The binder covers a largely nonpolar helical surface of an OsmC family protein from Alphaproteobacteria, along with neighboring loops and a few charged residues at its edge.

Target sequence: MNTQAMEKPAKVAKNGVDVPTLLATIGVVKDAPPAAQFQFRAKGEWVSGTHSRATVNGFFGAGEEQGRAQDFVIEGDHPAVVCGADKAPTPIEYLLSALAACLTAGVGNIASVRQIDLESVETTVEGDIDMQGILGLDDNVRNGFNTIRATVKIKGDAPAEALERVVQQSIARSAVFDMLTNGTKLDVTAVAA

Starting binder: NEETRRLAEEVIRRVREKYGEIDDEDYDFEEDSGKAEGILFAARHLRRNPSSPVVPFLKVALR

Backbone model:
């Protein structure tokens, strides 16, 4: 008698995520993979000392160049204790922030697609590093973080297990997490002009 | 938005031509769905929401 067992309600916008549009986008990409080809860019310039300024604006995606309402400016520097001008966060702090942003955005999207109301999401990321590597003082010390730790604190209108599954799916789909754990091919060219 | 409406109608027509009548009412991106259900959902979404940013994705799908 339950031939009308198609009682799943239509999904609606939630937590500030336009869920119907997101599902539409995923639906196109699933059936037309070329639409999923994206290229992101950043251009950085030296300002002084260890201070840099990067601009992020247009990118390629969904088959065309995409514009933005404005340029985003991201500055980097070293802290004073290591002889920087302390004008901006240090590059490895941006790496931690990128992971936090990526996991947090994933939680927002996944909880919303699952129609879970979120009360709060806080993502804390820490990294340990031995500076001897980047200073070139010991070849046995790697340049980057030895360990990165992340904690995602999530509160919402669902059982604890469901909320934890949202976090796990965000981790499973995170581009930043993937690049940190599996690496990404790098090709750097030096050109003296 | 006449251009976006035409885009949506064209996608719907091509899906029906290639796959016959299919139903997108229970489209669920987390479950294995049949071929073309996602793009049909997206085209119908665009028809209801002509300002949707899904337009460039659908244009790629028509190629």
């Amino acid at each position: 008698m339950n031939t009308q067992a198609m009682e799943k309600p239509a999904k609606v916008a939630k937590n500030g995520v336009d869920v119907p549009t997101l599902l539409a986008t995923i639906g196109v990409v699933k059936d037309a993979p070329p639409a999923a080809q994206f290229q992101f860019r950043a251009k950085g310039e030296w300002v002084s000392g260890t201070h840099s300024r990067a601009t992020v604006n247009g990118f390629f995606g969904a088959g065309e160049e995409q514009g933005r309402a404005q340029d985003f400016v991201i500055e980097g520097d070293h802290p004073a204790v290591v002889c920087g001008a302390d004008k901006a966060p240090t590059p490895i702090e941006y790496l931690l922030s990128a992971l936090a942003a990526c996991l947090t955005a994933g939680v927002g999207n996944i909880a919303s697609v699952r129609q879970i109301d979120l009360e709060s999401v806080e993502t804390t990321v820490e990294g340990d590093i031995d500076m001897q590597g980047i200073l070139g003082l010991d070849d046995n010390v790697r340049n980057g973080f030895n360990t990165i730790r992340a904690t995602v604190k999530i509160k919402g209108d669902a059982p604890a297990e469901a909320l934890e599954r949202v976090v796990q799916q965000s981790i499973a789909r995170s581009a930043v997490f993937d690049m940190l754990t599996n690496g990404t091919k790098l090709d750097v060219t030096a050109v003296a002009a | 938005n006449e251009e976006t409406r035409r885009l949506a109608e064209e996608v719907i027509r091509r899906v029906r031509e290639k796959y016959g009548e299919i139903d997108d009412e229970d489209y669920d991106f987390e479950e294995d769905s049949g071929k073309a259900e996602g793009i049909l959902f997206a085209a119908r979404h665009l028809r209801r929401n002509p300002s949707s940013p899904v337009v460039p994705f659908l244009k790629v799908a028509l190629r």

All structures and effects reported here come from computational prediction, and none has been measured.

The starting binder is a 63-residue miniprotein. Its second helix lays F41, A42 and H45 along target P20, T21, L23 and A24. Its third helix sets F57 among target T25, V28, V29, A35, F38 and A62. The long loop leading into helix 2 meets target K8, K30 and D31. Each variant is built on the incumbent, the best design so far, and compared with it.

The first variant, F41A+P56Q+F57M, is predicted to bind worse, and no reliable complex emerges. It removes the ring that lies on target L23 and A24, puts a polar side chain beside target A62, and trades the well-surrounded F57 ring for a flexible methionine. Lost nonpolar packing is a likely cause, though the edits cannot be separated.

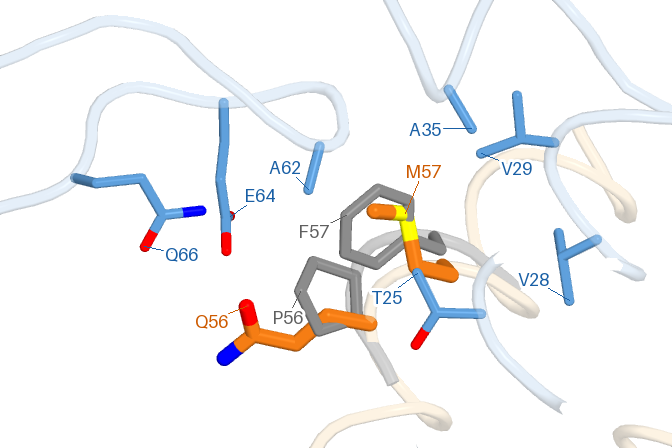
F57M and P56Q near target T25, V28, V29, A35 and A62, with old side chains in gray, new ones in orange and target residues in blue. The close-ups each come from a single predicted structure, whose polar contacts are dashed; the text follows the consensus of the predictions, so the two can differ.

D26V+I39Y is expected to be a much weaker binder, again without a dependable pose. Binder D26 has no consistent contact to lose, whereas I39 rests against target D31 and hydrogen-bonds to it through the backbone. A tyrosine may be too bulky for that close approach, or the valine may disturb the loop.

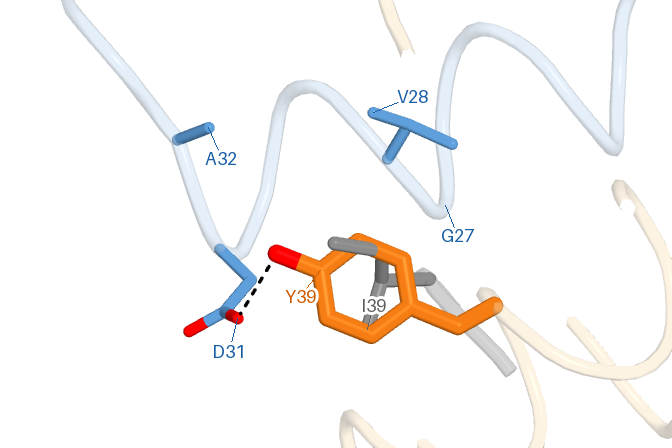
I39Y beside target G27, V28, D31 and A32.

With D26W+E30Q, the design is predicted to bind far more weakly and cannot be placed with confidence. Binder E30 only grazes target V113 and R114, so the old contacts explain little. Both edits remove a negative charge from a loop that lies near target lysines and an arginine, which may matter.

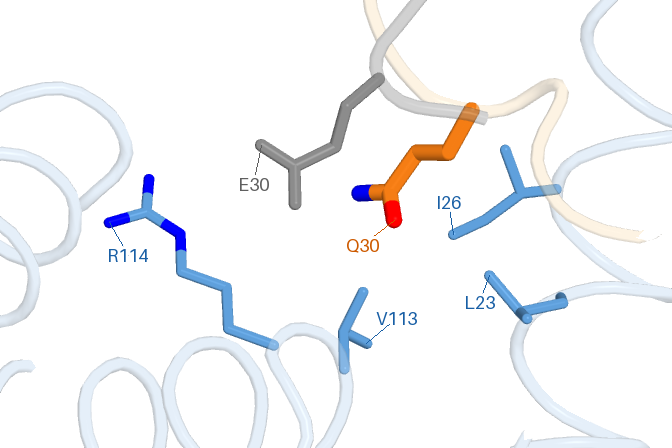
E30Q near target L23, I26, V113 and R114.

A36G+F41Y is predicted to bind better and becomes the incumbent. The contacts at both positions persist: G36 keeps the backbone hydrogen bond to target D31, and Y41 covers target L23 and A24 as the phenylalanine did. Glycine may ease the turn into helix 2, and tyrosine offers a more water-friendly ring edge, but neither edit can be credited alone.

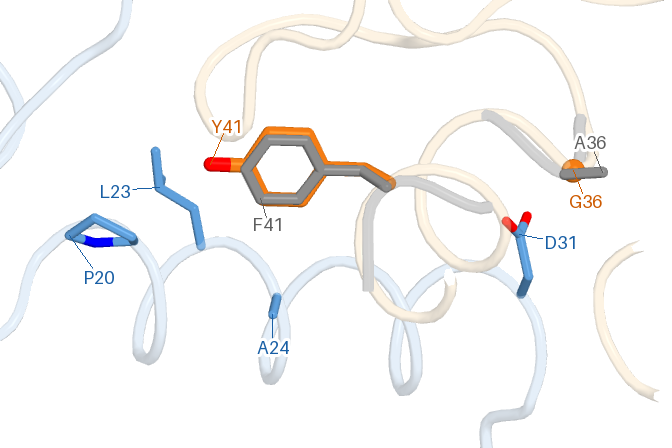
F41Y and A36G with target P20, L23, A24 and D31.

Next, D32R+P56L is expected to be a stronger binder, and both edits are carried forward. Binder L56 takes over the proline's contact with target A62. R32 brushes target K30, where the aspartate had no stable partner, and binder S33 loses its hydrogen bond to that lysine. Leucine plausibly gives a more regular helix 3 and more nonpolar surface, although the arginine's share is unknown.

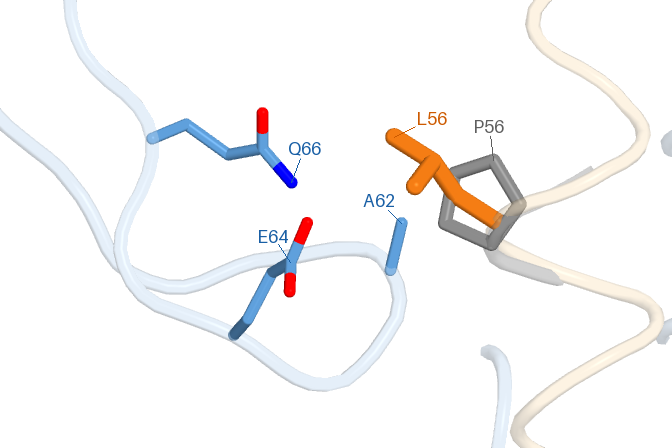
P56L beside target A62, E64 and Q66.

E25S+G38K is predicted to bind much worse, with no trustworthy pose. Binder E25 sits near the like-charged target E7, so removing its charge looks harmless. G38, however, hydrogen-bonds through its backbone to target D31 at the start of helix 2. A lysine could in principle pair with that aspartate, but there may be no room for it.

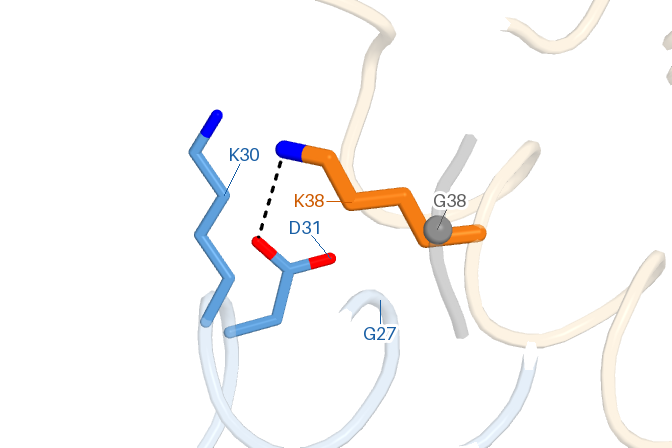
G38K near target G27, K30 and D31.

Y27F+Y41F is predicted to bind about as well as the incumbent, which stays. Binder F27 loses the tyrosine's packing and its hydrogen bonds to the backbone of target L23 and G27. The loop finds other partners: D26 meets target A10, F29 meets target G27, and E30 forms a salt bridge with target K11. F41 still lies on target L23 and A24, suggesting that the ring matters more there than the hydroxyl.

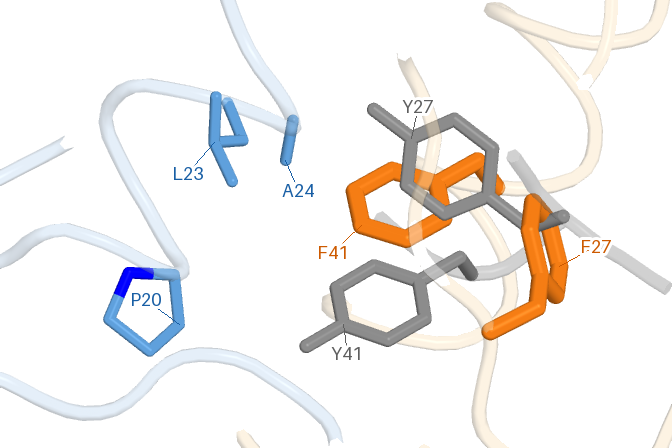
Y27F and Y41F with target P20, L23 and A24, the old binder laid onto the new pose.

For K35N+E37D, predicted binding is essentially unchanged, and the edits are not kept. Binder N35 gives up the lysine's glancing contact with target D31, while D37 makes a backbone hydrogen bond to it, an interaction that needs no particular side chain. Binder Y27 leaves target L23 and G27 even though it is unedited, so the loop appears to have more than one workable arrangement.

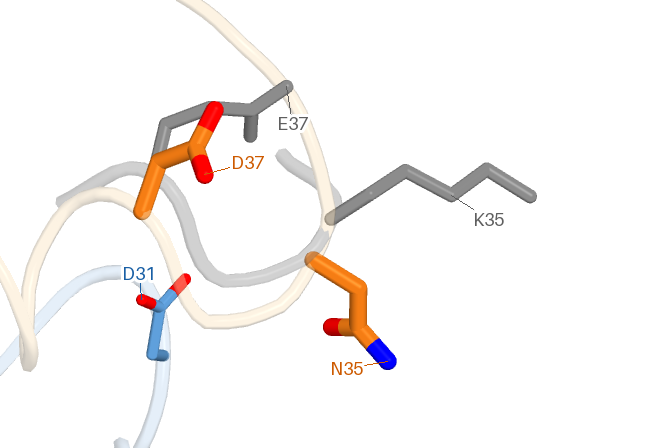
E37D and K35N beside target D31.

E30S+V54S is expected to be a weaker binder. Binder V54 sits against target A24, which the smaller, polar serine hardly reaches, and S30 loses the glutamate's slight touch on target K30. Thinner packing under helix 3 is a reasonable explanation, though the loop also loses a charge and Y27 again lets go.

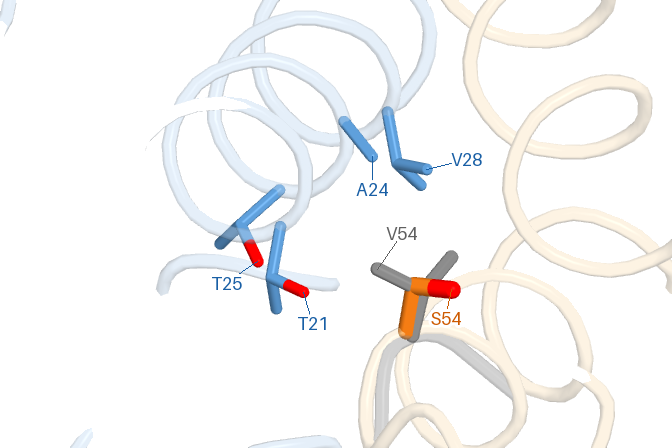
V54S with target T21, A24, T25 and V28.

The variant D28W+P53Q is predicted to bind more weakly. Binder W28 lands on target L23, but the aspartate's backbone hydrogen bond to target K30 is gone, as are the Y27 contacts. Q53 exchanges the proline's packing on target T21 for a hydrogen bond to target T25. The new interactions apparently do not repay the old, perhaps because an exposed hydrogen bond must compete with water.

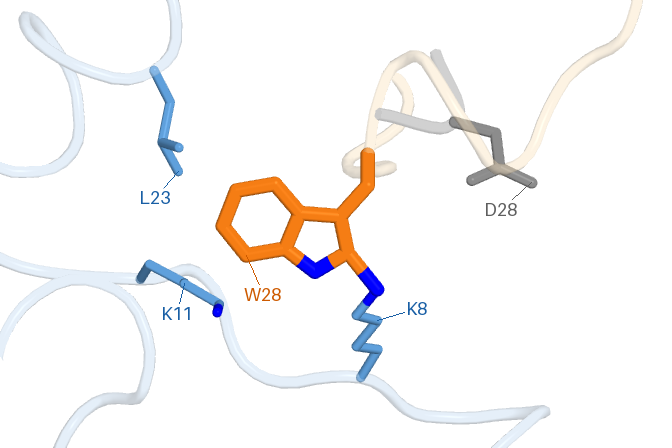
D28W near target K8, K11 and L23, the old binder laid onto the new pose.

E25L+A42I is predicted to bind far worse, and its placement on the target is uncertain. Binder A42 faces target A24, and a branched isoleucine could wedge the two helices apart. However, both variants that replace binder E25 fare very badly, so a role for that glutamate cannot be excluded despite its proximity to target E7.

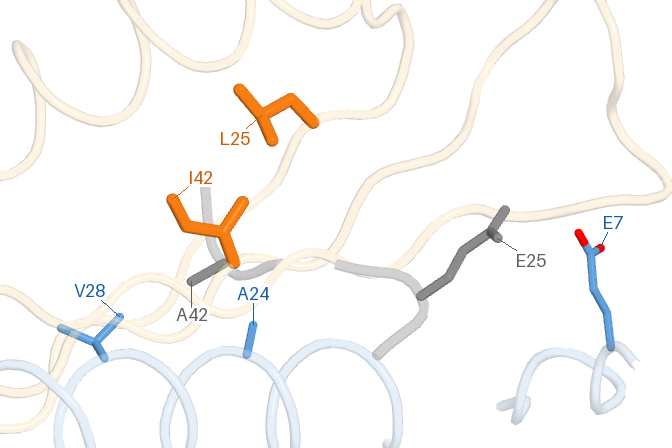
A42I and E25L with target E7, A24 and V28, the variant laid onto the earlier design's pose.

T4A+D23P+V55I is predicted to bind more tightly and becomes the incumbent. None of these binder positions contacts the target consistently, before or after. Elsewhere, binder D26 gains target A10, F29 gains target G27 and E37 bonds to target D31 through its backbone, while Y27 disengages. Similar shifts occur in variants that bring no benefit, so they do not explain the gain. A stiffer loop or a better-formed binder fold is possible.

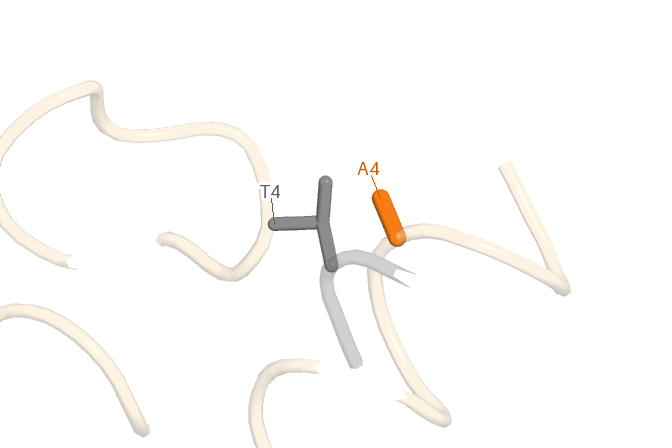
T4A, with the old binder laid onto the new pose and no target residue close enough to draw.

G36R+I39L is expected to be a far weaker binder. Binder L39 keeps the contacts with target D31 and also reaches target V28, but R36 loses the glycine's backbone hydrogen bond to the aspartate, and E37 loses its own. Binder R32 ends up near the like-charged target R173, and D26 leaves target A10. The likely problem is a distorted turn around target D31.

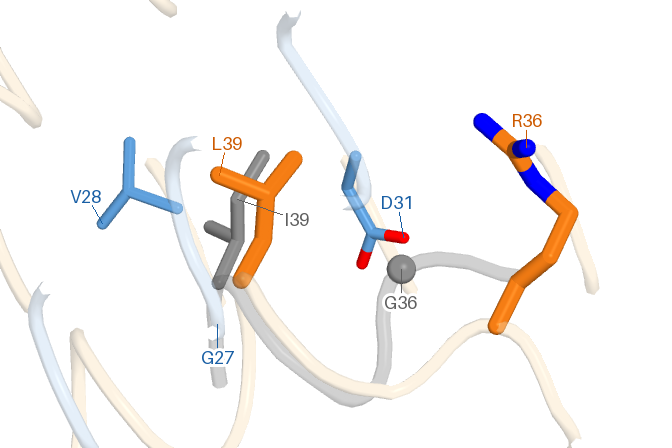
I39L and G36R beside target G27, V28 and D31.

V54I+L58F is predicted to bind much more weakly. Binder I54 touches target T25 and V28 as well as A24, and F58 stays on target V28, yet L56 loses target A62. The extra bulk may lever helix 3 out of position, so touching more of the target need not mean fitting it better.

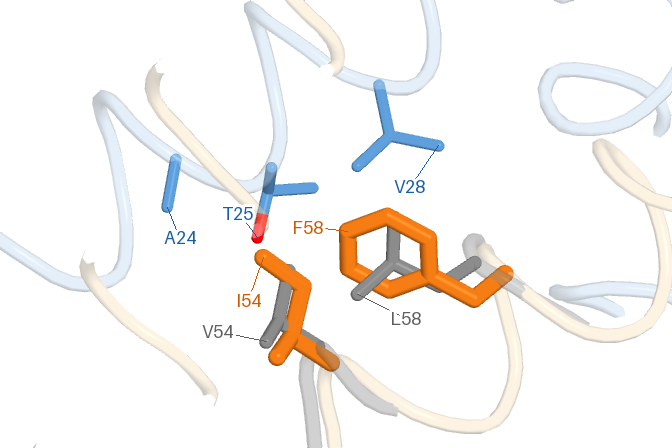
V54I and L58F against target A24, T25 and V28.

E31P+S52N+F57I is predicted to bind far worse, leaving no credible pose. Binder E31 had rested against target K8, and proline both removes its charge and constrains the loop. S52 was only marginally near target T21. Isoleucine probably cannot fill the hollow that F57 occupies between target T25, V28, V29, A35, F38 and A62, though the loop edit could also contribute.

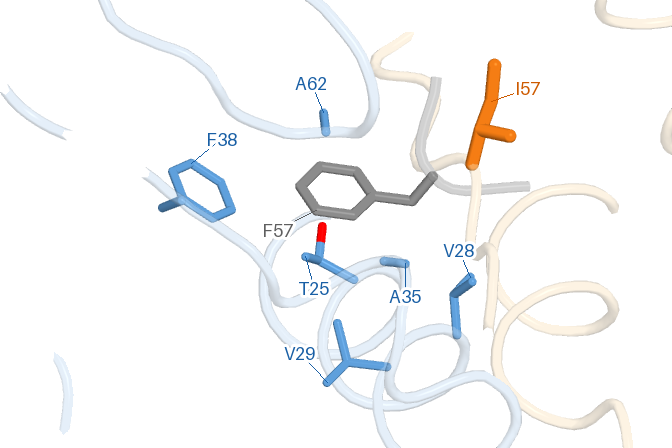
F57I among target T25, V28, V29, A35, F38 and A62, the variant laid onto the earlier design's pose.

The best design overall carries T4A+D23P+D32R+A36G+F41Y+V55I+P56L. It is predicted to bind far better than the start, with a confidently modelled interface.

Final binder: NEEARRLAEEVIRRVREKYGEIPDEDYDFEERSGKGEGILYAARHLRRNPSSPVILFLKVALR

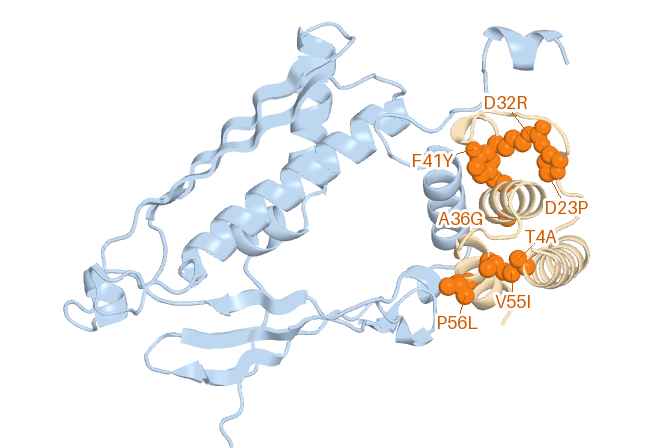
The whole final complex, with the target in pale blue, the binder in pale orange and side chains that differ from the start as orange spheres.

For this target, the predictions favor a close nonpolar fit along the helix running from target P20 to D31. The preferences are inferred from edits made in combination. On the binder, they point to phenylalanine at 57 in the hollow by target V28 and F38, an aromatic ring at 41 over target L23 and A24, and a small A42 facing target A24. Helix 3 appears best served by P53, V54, L56 and L58. Binder F29, H45 and V60 complete the contact surface but are untested.

Target D31 is held by backbone hydrogen bonds from binder positions 36 to 39, where the predictions favor glycine at 36 and 38 and isoleucine at 39. They argue against long side chains in that turn, added bulk at 42 or at 54 and 58 together, and polar replacements on helix 3. The acidic residues at binder positions 25, 26, 28, 30 and 31 are also best left in place, since every variant that replaces one is predicted to bind worse, although always alongside another edit.